# A nanobody interface on an archaeal rhodanese domain

A leucine on one of the target's helices sits at the heart of this site, touched by the starting nanobody's CDR1, CDR3 and framework. The target is a rhodanese domain-containing protein from Archaea, possibly a single domain of it.

Target sequence: MPKSSPTISMDELRKLITTKQKYALIDVREPHELQFGMIPTAKNLPLTELPLALTLSDTEFKARYRFKKPTAKDTLILYCRTGGRSERAALFMRGKGYAARNYKGSIWEWSTIDPSVKRYGPEPRH

Starting nanobody: QVQLVETGGGLVQAGGSLRLSCVASGGTFRIFSMGWFRQAPGKERDFVAGISASSGTAYYQDSVKGRFTISRDNAKNTVYLQMNSLKPEDTAVYYCKALVISENGYPGRYQVWGRGTLVTVSS

Predicted complex (target, then binder):
């Protein structure tokens, strides 16, 4: 098996976005953090809501979050500010059978190539 | 706005049982999902169990499967957590949480926490 990484790089994510491949990109930050920008195509589902959000049917999920509930067949990519919360989210989702990958660089790294997102908060250590 | 009040915490010996209740009240709202989280001293607040408001679909953290059962009474806007075969590592403050939408459309969707109830499991 050549692929086993639970993470995805900035270059891989950029390719998914620019080639319009099928994926679900989830920003797991809290709503007040979105003022600093989001990665293109991302939808917000806060990490703090994630366990309860998974109890929802497809119809309930769409009504609450305004996007389609991810399925286990989706390529699911998660990010946050610096990768910590999204690592926890990805582990949680993989434990539920999702093909979940963490974009560890998150907003902090994405800001180096996208002026619509801004760094904030303490600099990450590693 | 919506308020969540937990009851049923206390001190119990290992192997024992407790039943927690959480009542949602206040204002006009619709609940999408309710559940329980817990926070042990020095640790982050962790998911324990959740249940959908409409379908009753329940979901559990692996460490409590088979020991804890979540249920709800829609008429009373109440969720319960039956905790059996309790272990010292279950000691924590247990918080109720709900995913809610206000019926007047503002602020729209939001989440709310209860104040917590302490469960202590002695060896």
């Amino acid at each position: 098996m050549p692929k086993s990484s639970p993470t995805i790089s900035m270059d891989e994510l950029r390719k998914l976005i620019t080639t319009k491949q099928k994926y679900a990109l989830i920003d797991v930050r809290e709503p007040h953090e979105l003022q600093f920008g989001m990665i293109p195509t991302a939808k917000n589902l806060p990490l703090t809501e994630l366990p309860l959000a998974l109890t929802l049917s497809d119809t309930e999920f769409k009504a609450r979050y305004r996007f389609k509930k991810p399925t286990a067949k989706d390529t699911l990519i998660l990010y946050c500010r610096t990768g910590g919360r999204s690592e926890r989210a990805a582990l949680f989702m993989r434990g539920k059978g999702y093909a979940a990958r963490n974009y560890k660089g998150s907003i902090w790294e994405w800001s180096t190539i996208d002026p619509s997102v801004k760094r904030y908060g303490p600099e990450p250590r590693h | 706005q919506v308020q969540l009040v937990e009851t049923g915490g206390g001190l119990v010996q290992a192997g024992g049982s407790l039943r927690l209740s959480c009542v949602a009240s206040g204002g006009t709202f619709r609940i999408f999902s309710m559940g329980w989280f817990r926070q042990a001293p020095g640790k982050e607040r962790d998911f324990v169990a959740g249940i959908s408001a409409s379908s009753g679909t329940a979901y559990y953290q692996d460490s409590v499967k088979g020991r804890f059962t979540i249920s709800r009474d829609n008429a009373k806007n109440t969720v319960y957590l039956q905790m059996n075969s309790l272990k010292p590592e279950d000691t924590a403050v247990y918080y109720c949480k709900a995913l809610v939408i206000s019926e007047n459309g503002y602020p729209g969707r939001y989440q709310v926490w209860g104040r917590g109830t302490l469960v202590t499991v002695s060896s």

All structures here are predicted, and every binding outcome is inferred from them rather than measured. Numbering runs sequentially along each chain, not by an antibody scheme.

That leucine is the target's L52. Around it, the binder's CDR2 meets target T55 and E60, while CDR3 reaches target T48, E49 and R64. Each step edits the parent sequence, meaning the best nanobody so far.

## Around the target's L52

Step 1 changes S to M at position 33, a large predicted setback for binding. This CDR1 serine rests against target L52 and hydrogen-bonds to its backbone and to target T55. With methionine, no reliable complex emerges, probably because the longer side chain crowds the spot and cannot replace the hydroxyl.

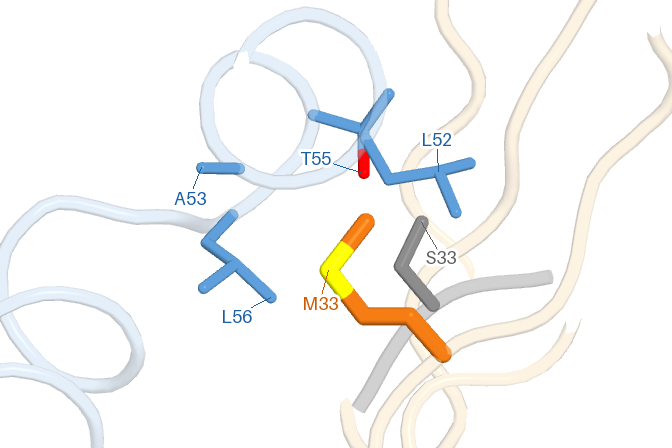
S to M at position 33, with the old side chain gray, the new one orange, and target L52, A53, T55 and L56 blue. Dashes in these pictures mark polar contacts in a single prediction; a bond that most other predictions lack is treated as absent in the text.

Step 2 assesses M to F at position 34, Y to W at 59, L to T at 99 and Q to V at 111; the variant is predicted to fall far short of the parent sequence. Beforehand, binder M34 grazes target L52, binder Y59 lies on target T55, and binder L99 fits against target E49, L52 and R64. Valine cannot keep binder Q111's hydrogen bond to target T48, but without a dependable pose no single edit can be blamed.

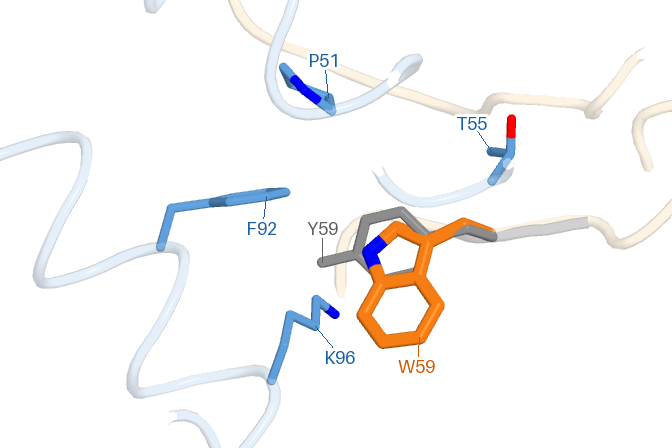
Y to W at position 59, with target P51, T55, F92 and K96.

Step 3 combines G to A at position 35, T to K at 57, K to R at 97 and Q to M at 111, and the modelled effect is to reduce binding sharply. In the parent sequence, G35 and T57 skim target L52 and T55 respectively, while binder K97 and Q111 hydrogen-bond to target T48. Disturbing those bonds may be why the variant finds no convincing placement.

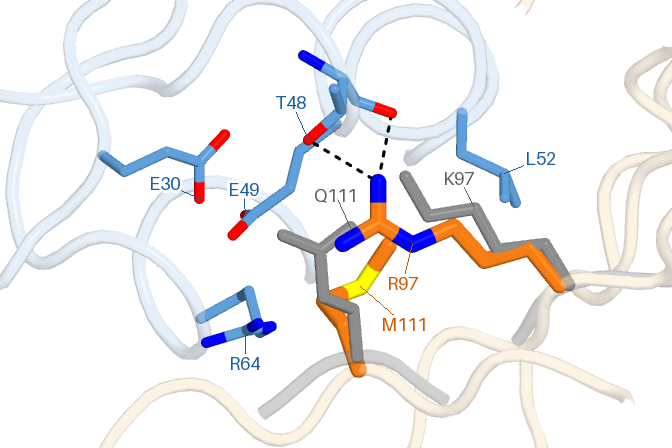
K to R at position 97 and Q to M at 111, with target T48, E49 and L52.

In step 4, F to Y at position 32 is predicted to be roughly neutral for binding. The CDR1 phenylalanine contacts target L56, E60 and R64, whereas tyrosine keeps only R64. Binder S33 also stops packing against target L52, and binder R109 against target Y65. The similar ring appears tolerated despite these losses, but the edit is not kept.

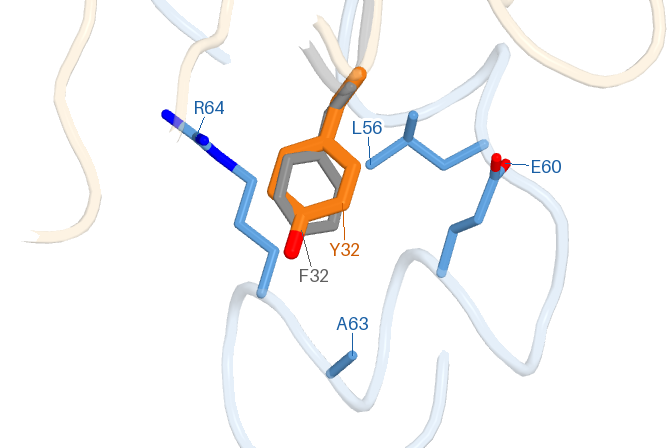
F to Y at position 32, with target L56, E60, A63 and R64.

With L to F at position 99 in step 5, the complex is expected to form far less readily. The CDR3 leucine nestles among target E49, L52 and R64, and the variant has no trustworthy pose. Both side chains are hydrophobic, so the ring's size and shape are the likely problem.

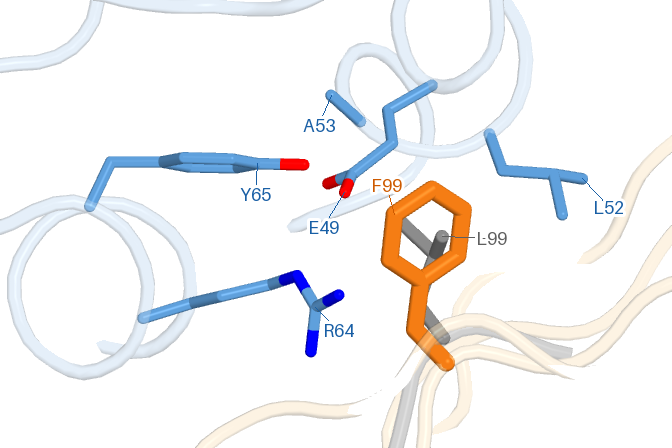
L to F at position 99, with target E49, L52, A53 and R64.

Step 6 changes S to N at position 33, S to I at 52, L to F at 99 and I to S at 101, and the computed verdict is greatly reduced binding. No clear complex results. Isoleucine cannot make binder S52's hydrogen bond to target E60, while binder I101 has no stable contact to lose. The phenylalanine, damaging alone, could be explanation enough.

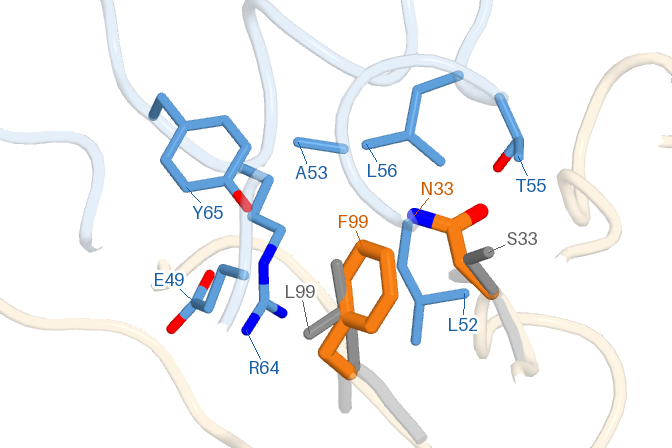
L to F at position 99 and S to N at 33, with target E49, L52, T55 and R64.

## CDR3 beside the target's E49 and R64

In terms of predicted binding, step 7, Y to D at position 110, improves on the parent sequence. The tyrosine's backbone hydrogen-bonds to target R64, which aspartate only brushes. Elsewhere, binder K97 gains packing against target T48 and E49, and binder L99 against target A53. Binder F32 and S52 lose their contacts with target E60, as does binder F37 with target P51. A negative charge near the arginine may help, as may the resettling of CDR3. The edit joins the parent sequence.

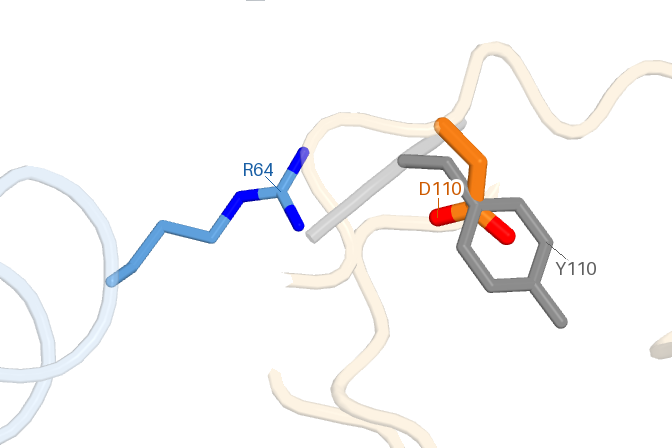
Y to D at position 110, with target R64.

Step 8 assesses S to D at position 54, R to I at 109, D to E at 110 and Q to T at 111; the modelled binder badly underperforms the parent sequence. It docks differently, with CDR3 against target R14, I17, T18 and I113. Binder S54's hydrogen bond to target E60 is gone, and repulsion between the new aspartate and that glutamate is one possible cause.

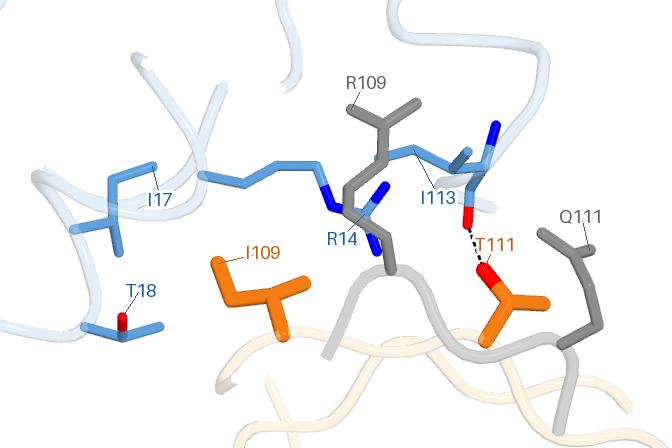
R to I at position 109 and Q to T at 111, with target R14, I17, T18 and I113.

Step 9 combines F to Y at position 32, R to Y at 109, D to E at 110 and Q to S at 111, and the predicted effect is to improve binding. Where binder R109 has no lasting contact, tyrosine lies against target A63 and R64. Binder E110 restores the backbone hydrogen bond to target R64, and the ring at position 32 shifts from that arginine to target E60. Binder S111 keeps glutamine's hydrogen bond to target E49 and adds packing there.

Binder K97 gains a hydrogen bond to target T48 but leaves target E49, and binder L99 leaves target A53. The new aromatic contact is a plausible contributor, though the step does not isolate it. All four edits carry forward.

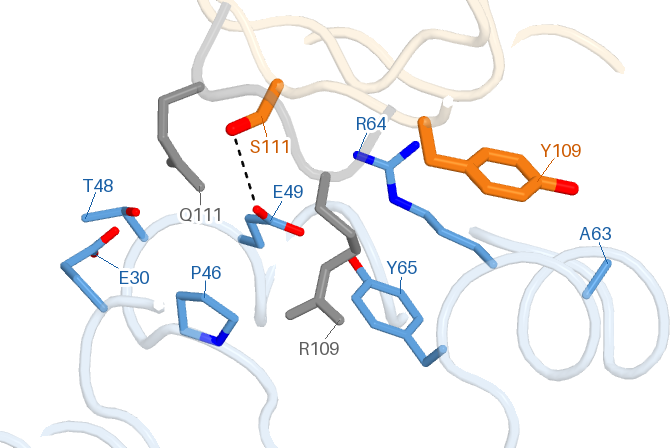
Q to S at position 111 and R to Y at 109, with target T48, E49, A63 and R64.

## Small side chains facing the target's E49 and L52

In step 10, G to F at position 35 is predicted to be highly detrimental to binding. The CDR1 glycine only just reaches target L52, and the variant cannot be placed reliably. That light contact probably does not mean there is room for a ring.

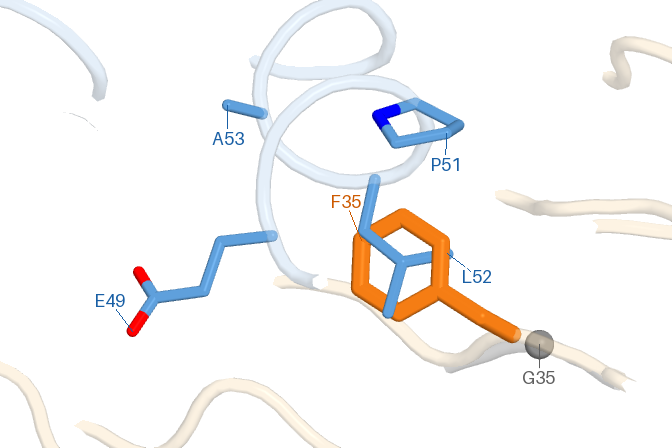
G to F at position 35, with target E49, P51, L52 and A53.

After S to G at position 111 in step 11, the modelled complex forms much less readily. Serine both bonds to and packs against target E49, and with glycine no settled pose remains. Losing the side chain, loosening the CDR3 backbone, or both could account for this.

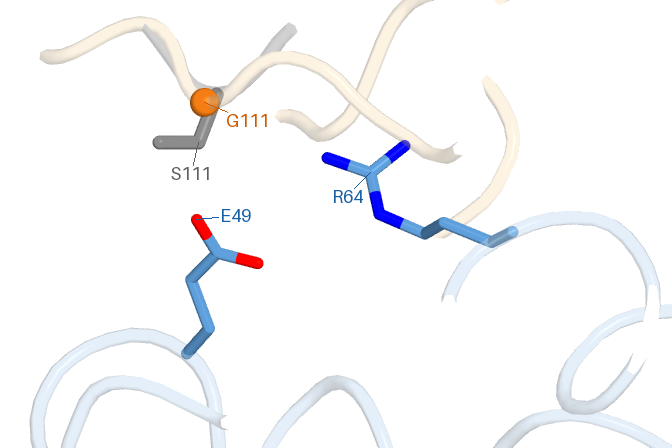
S to G at position 111, with target E49 and R64.

The computed verdict on step 12, G to I at position 50, is much weaker binding. This CDR2 glycine lightly touches target L52 and T55. Isoleucine yields no credible complex, suggesting that its branched side chain obstructs the helix's approach.

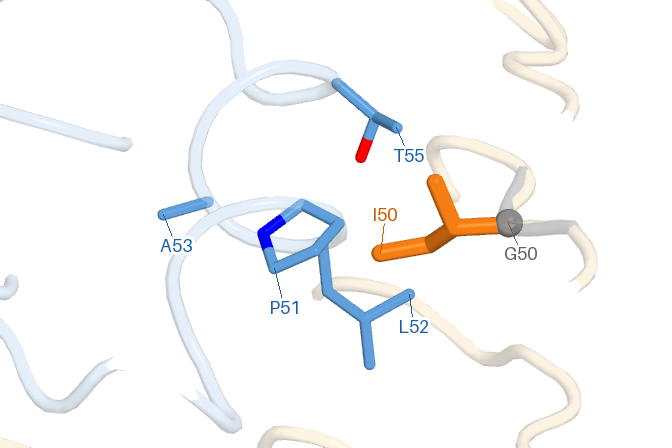
G to I at position 50, with target P51, L52, A53 and T55.

## Across the CDRs

Step 13 changes Y to I at position 32, S to N at 33, T to S at 57 and L to Y at 99, a major retreat in predicted binding. The edits remove binder Y32's ring from target E60 and enlarge binder S33 and L99, both neighbors of target L52. Crowding there would fit earlier steps, but the pose is too uncertain to tell.

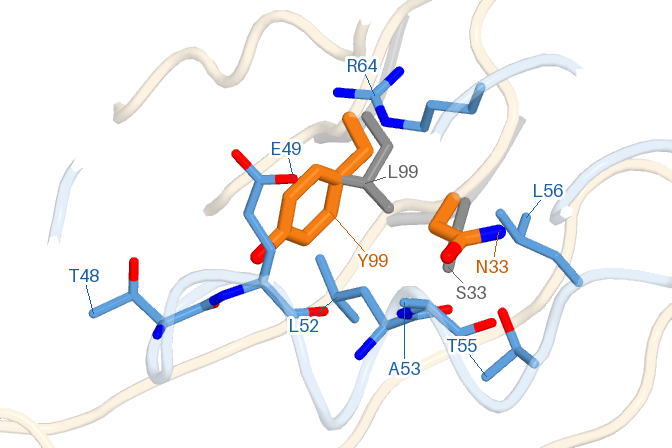
L to Y at position 99 and S to N at 33, with target E49, L52, T55 and R64.

Step 14 assesses S to H at position 33, G to N at 50, L to E at 99 and V to Y at 100; the variant is expected to trail the parent sequence by a wide margin. Its placement is unresolved. Binder V100 bonds to target R64 through its backbone, which tyrosine could in principle preserve. Likelier culprits are added bulk near target L52 and a negative charge beside target E49.

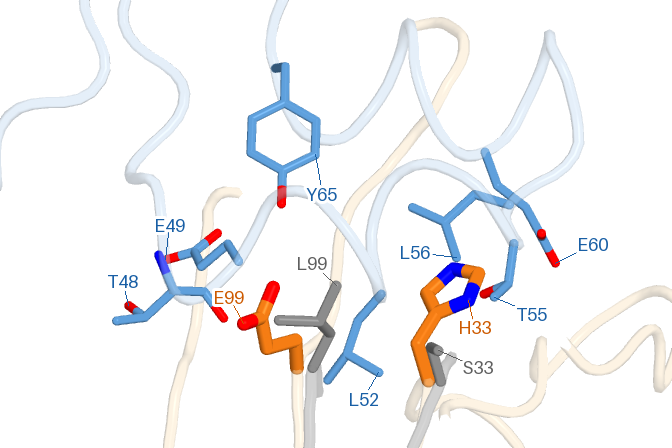
L to E at position 99 and S to H at 33, with target E49, L52 and T55.

Step 15 combines S to T at position 52, A to W at 53, G to N at 105 and S to D at 111, which together cut predicted binding steeply. Binder S52 rests on target T55, while binder A53 and G105 have no consistent contact. Aspartate may repel target E49, though there is no firm pose to check this against.

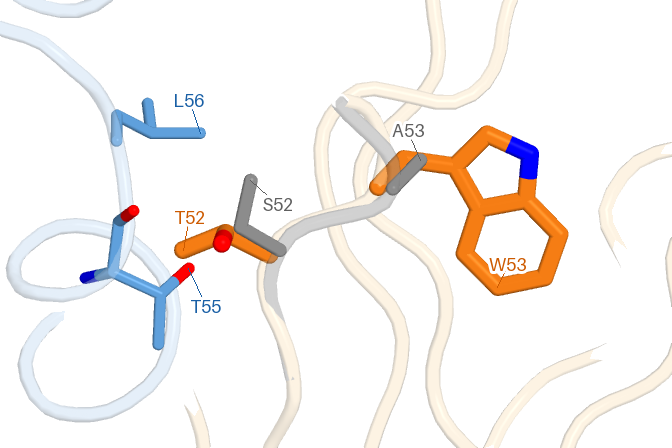
S to T at position 52 and A to W at 53, with target T55 and L56.

In step 16, G to T at position 35, G to P at 50, L to N at 99 and S to N at 111 are predicted to be very harmful to binding. Both glycines near target L52 gain bulk, the leucine beside it turns polar, and the serine on target E49 is replaced. Any of these could explain the lack of a well-defined complex.

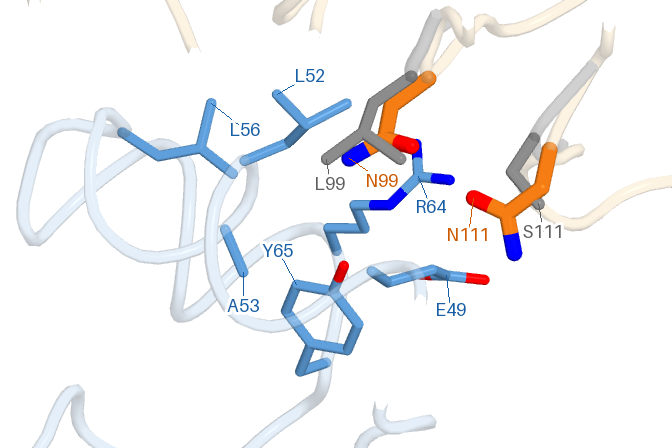
L to N at position 99 and S to N at 111, with target E49, L52 and R64.

With step 17's S to I at position 52, T to S at 57, L to F at 99 and Y to F at 109, the complex is predicted to form far less readily. The nanobody sits differently: its residue 52 moves from target T55 to E49 and L52, and its residue 99 moves to target P51. Binder residue 109 leaves target A63 and R64 for L47, L50, P51 and F92. These hydrophobic contacts apparently do not make up for the lost arrangement.

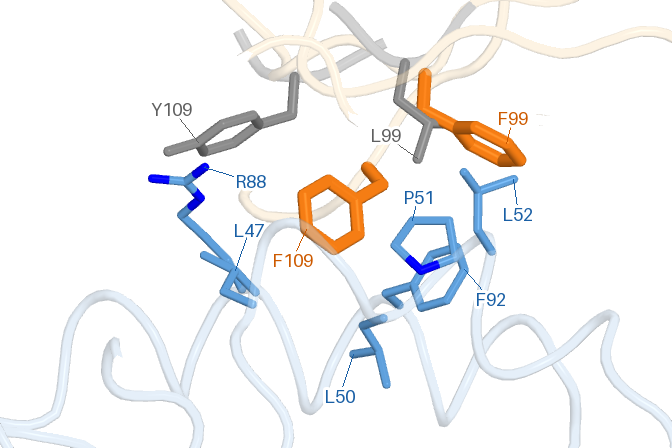
Y to F at position 109 and L to F at 99, with target L47, L50, P51 and F92.

## The whole interface

The best design comes from step 9 and is predicted to bind far better than the start. Its net edits are F to Y at position 32, R to Y at 109, Y to E at 110 and Q to S at 111.

Final nanobody: QVQLVETGGGLVQAGGSLRLSCVASGGTFRIYSMGWFRQAPGKERDFVAGISASSGTAYYQDSVKGRFTISRDNAKNTVYLQMNSLKPEDTAVYYCKALVISENGYPGYESVWGRGTLVTVSS

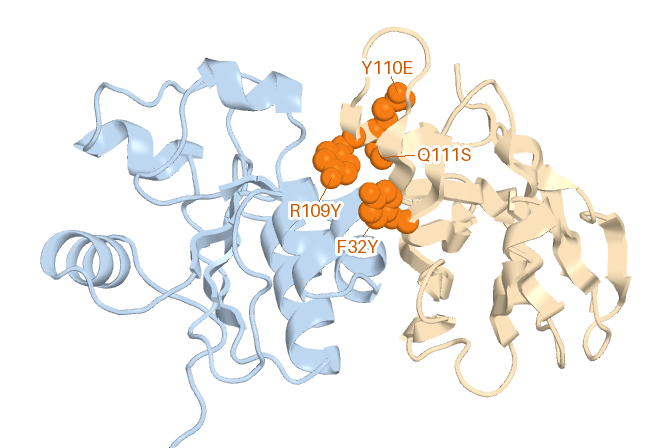
The final complex, with the target pale blue, the binder pale orange, and side chains that differ from the start as orange spheres.

The predictions favor a close fit around target L52, with a small hydrogen-bonding serine at binder position 33, glycines at 35 and 50, and leucine at 99. A single edit to a bulkier residue at any of these sharply lowers predicted binding. In CDR3 they favor serine at 111 against target E49, an acidic residue at 110 near target R64 and, less certainly, tyrosine at 109. Either phenylalanine or tyrosine serves at 32.

The favored model also places binder K97 on target T48, binder S52 and Y59 on target T55, and binder S54 on target E60. From the framework, F47 covers target P51 and F92, while the binder's E44 and D46 form salt bridges with target R88. None of these positions is tested alone.

The predictions argue against bulk around target L52, against glycine at binder position 111 and, from combined edits only, against acidic side chains facing target E49 or E60.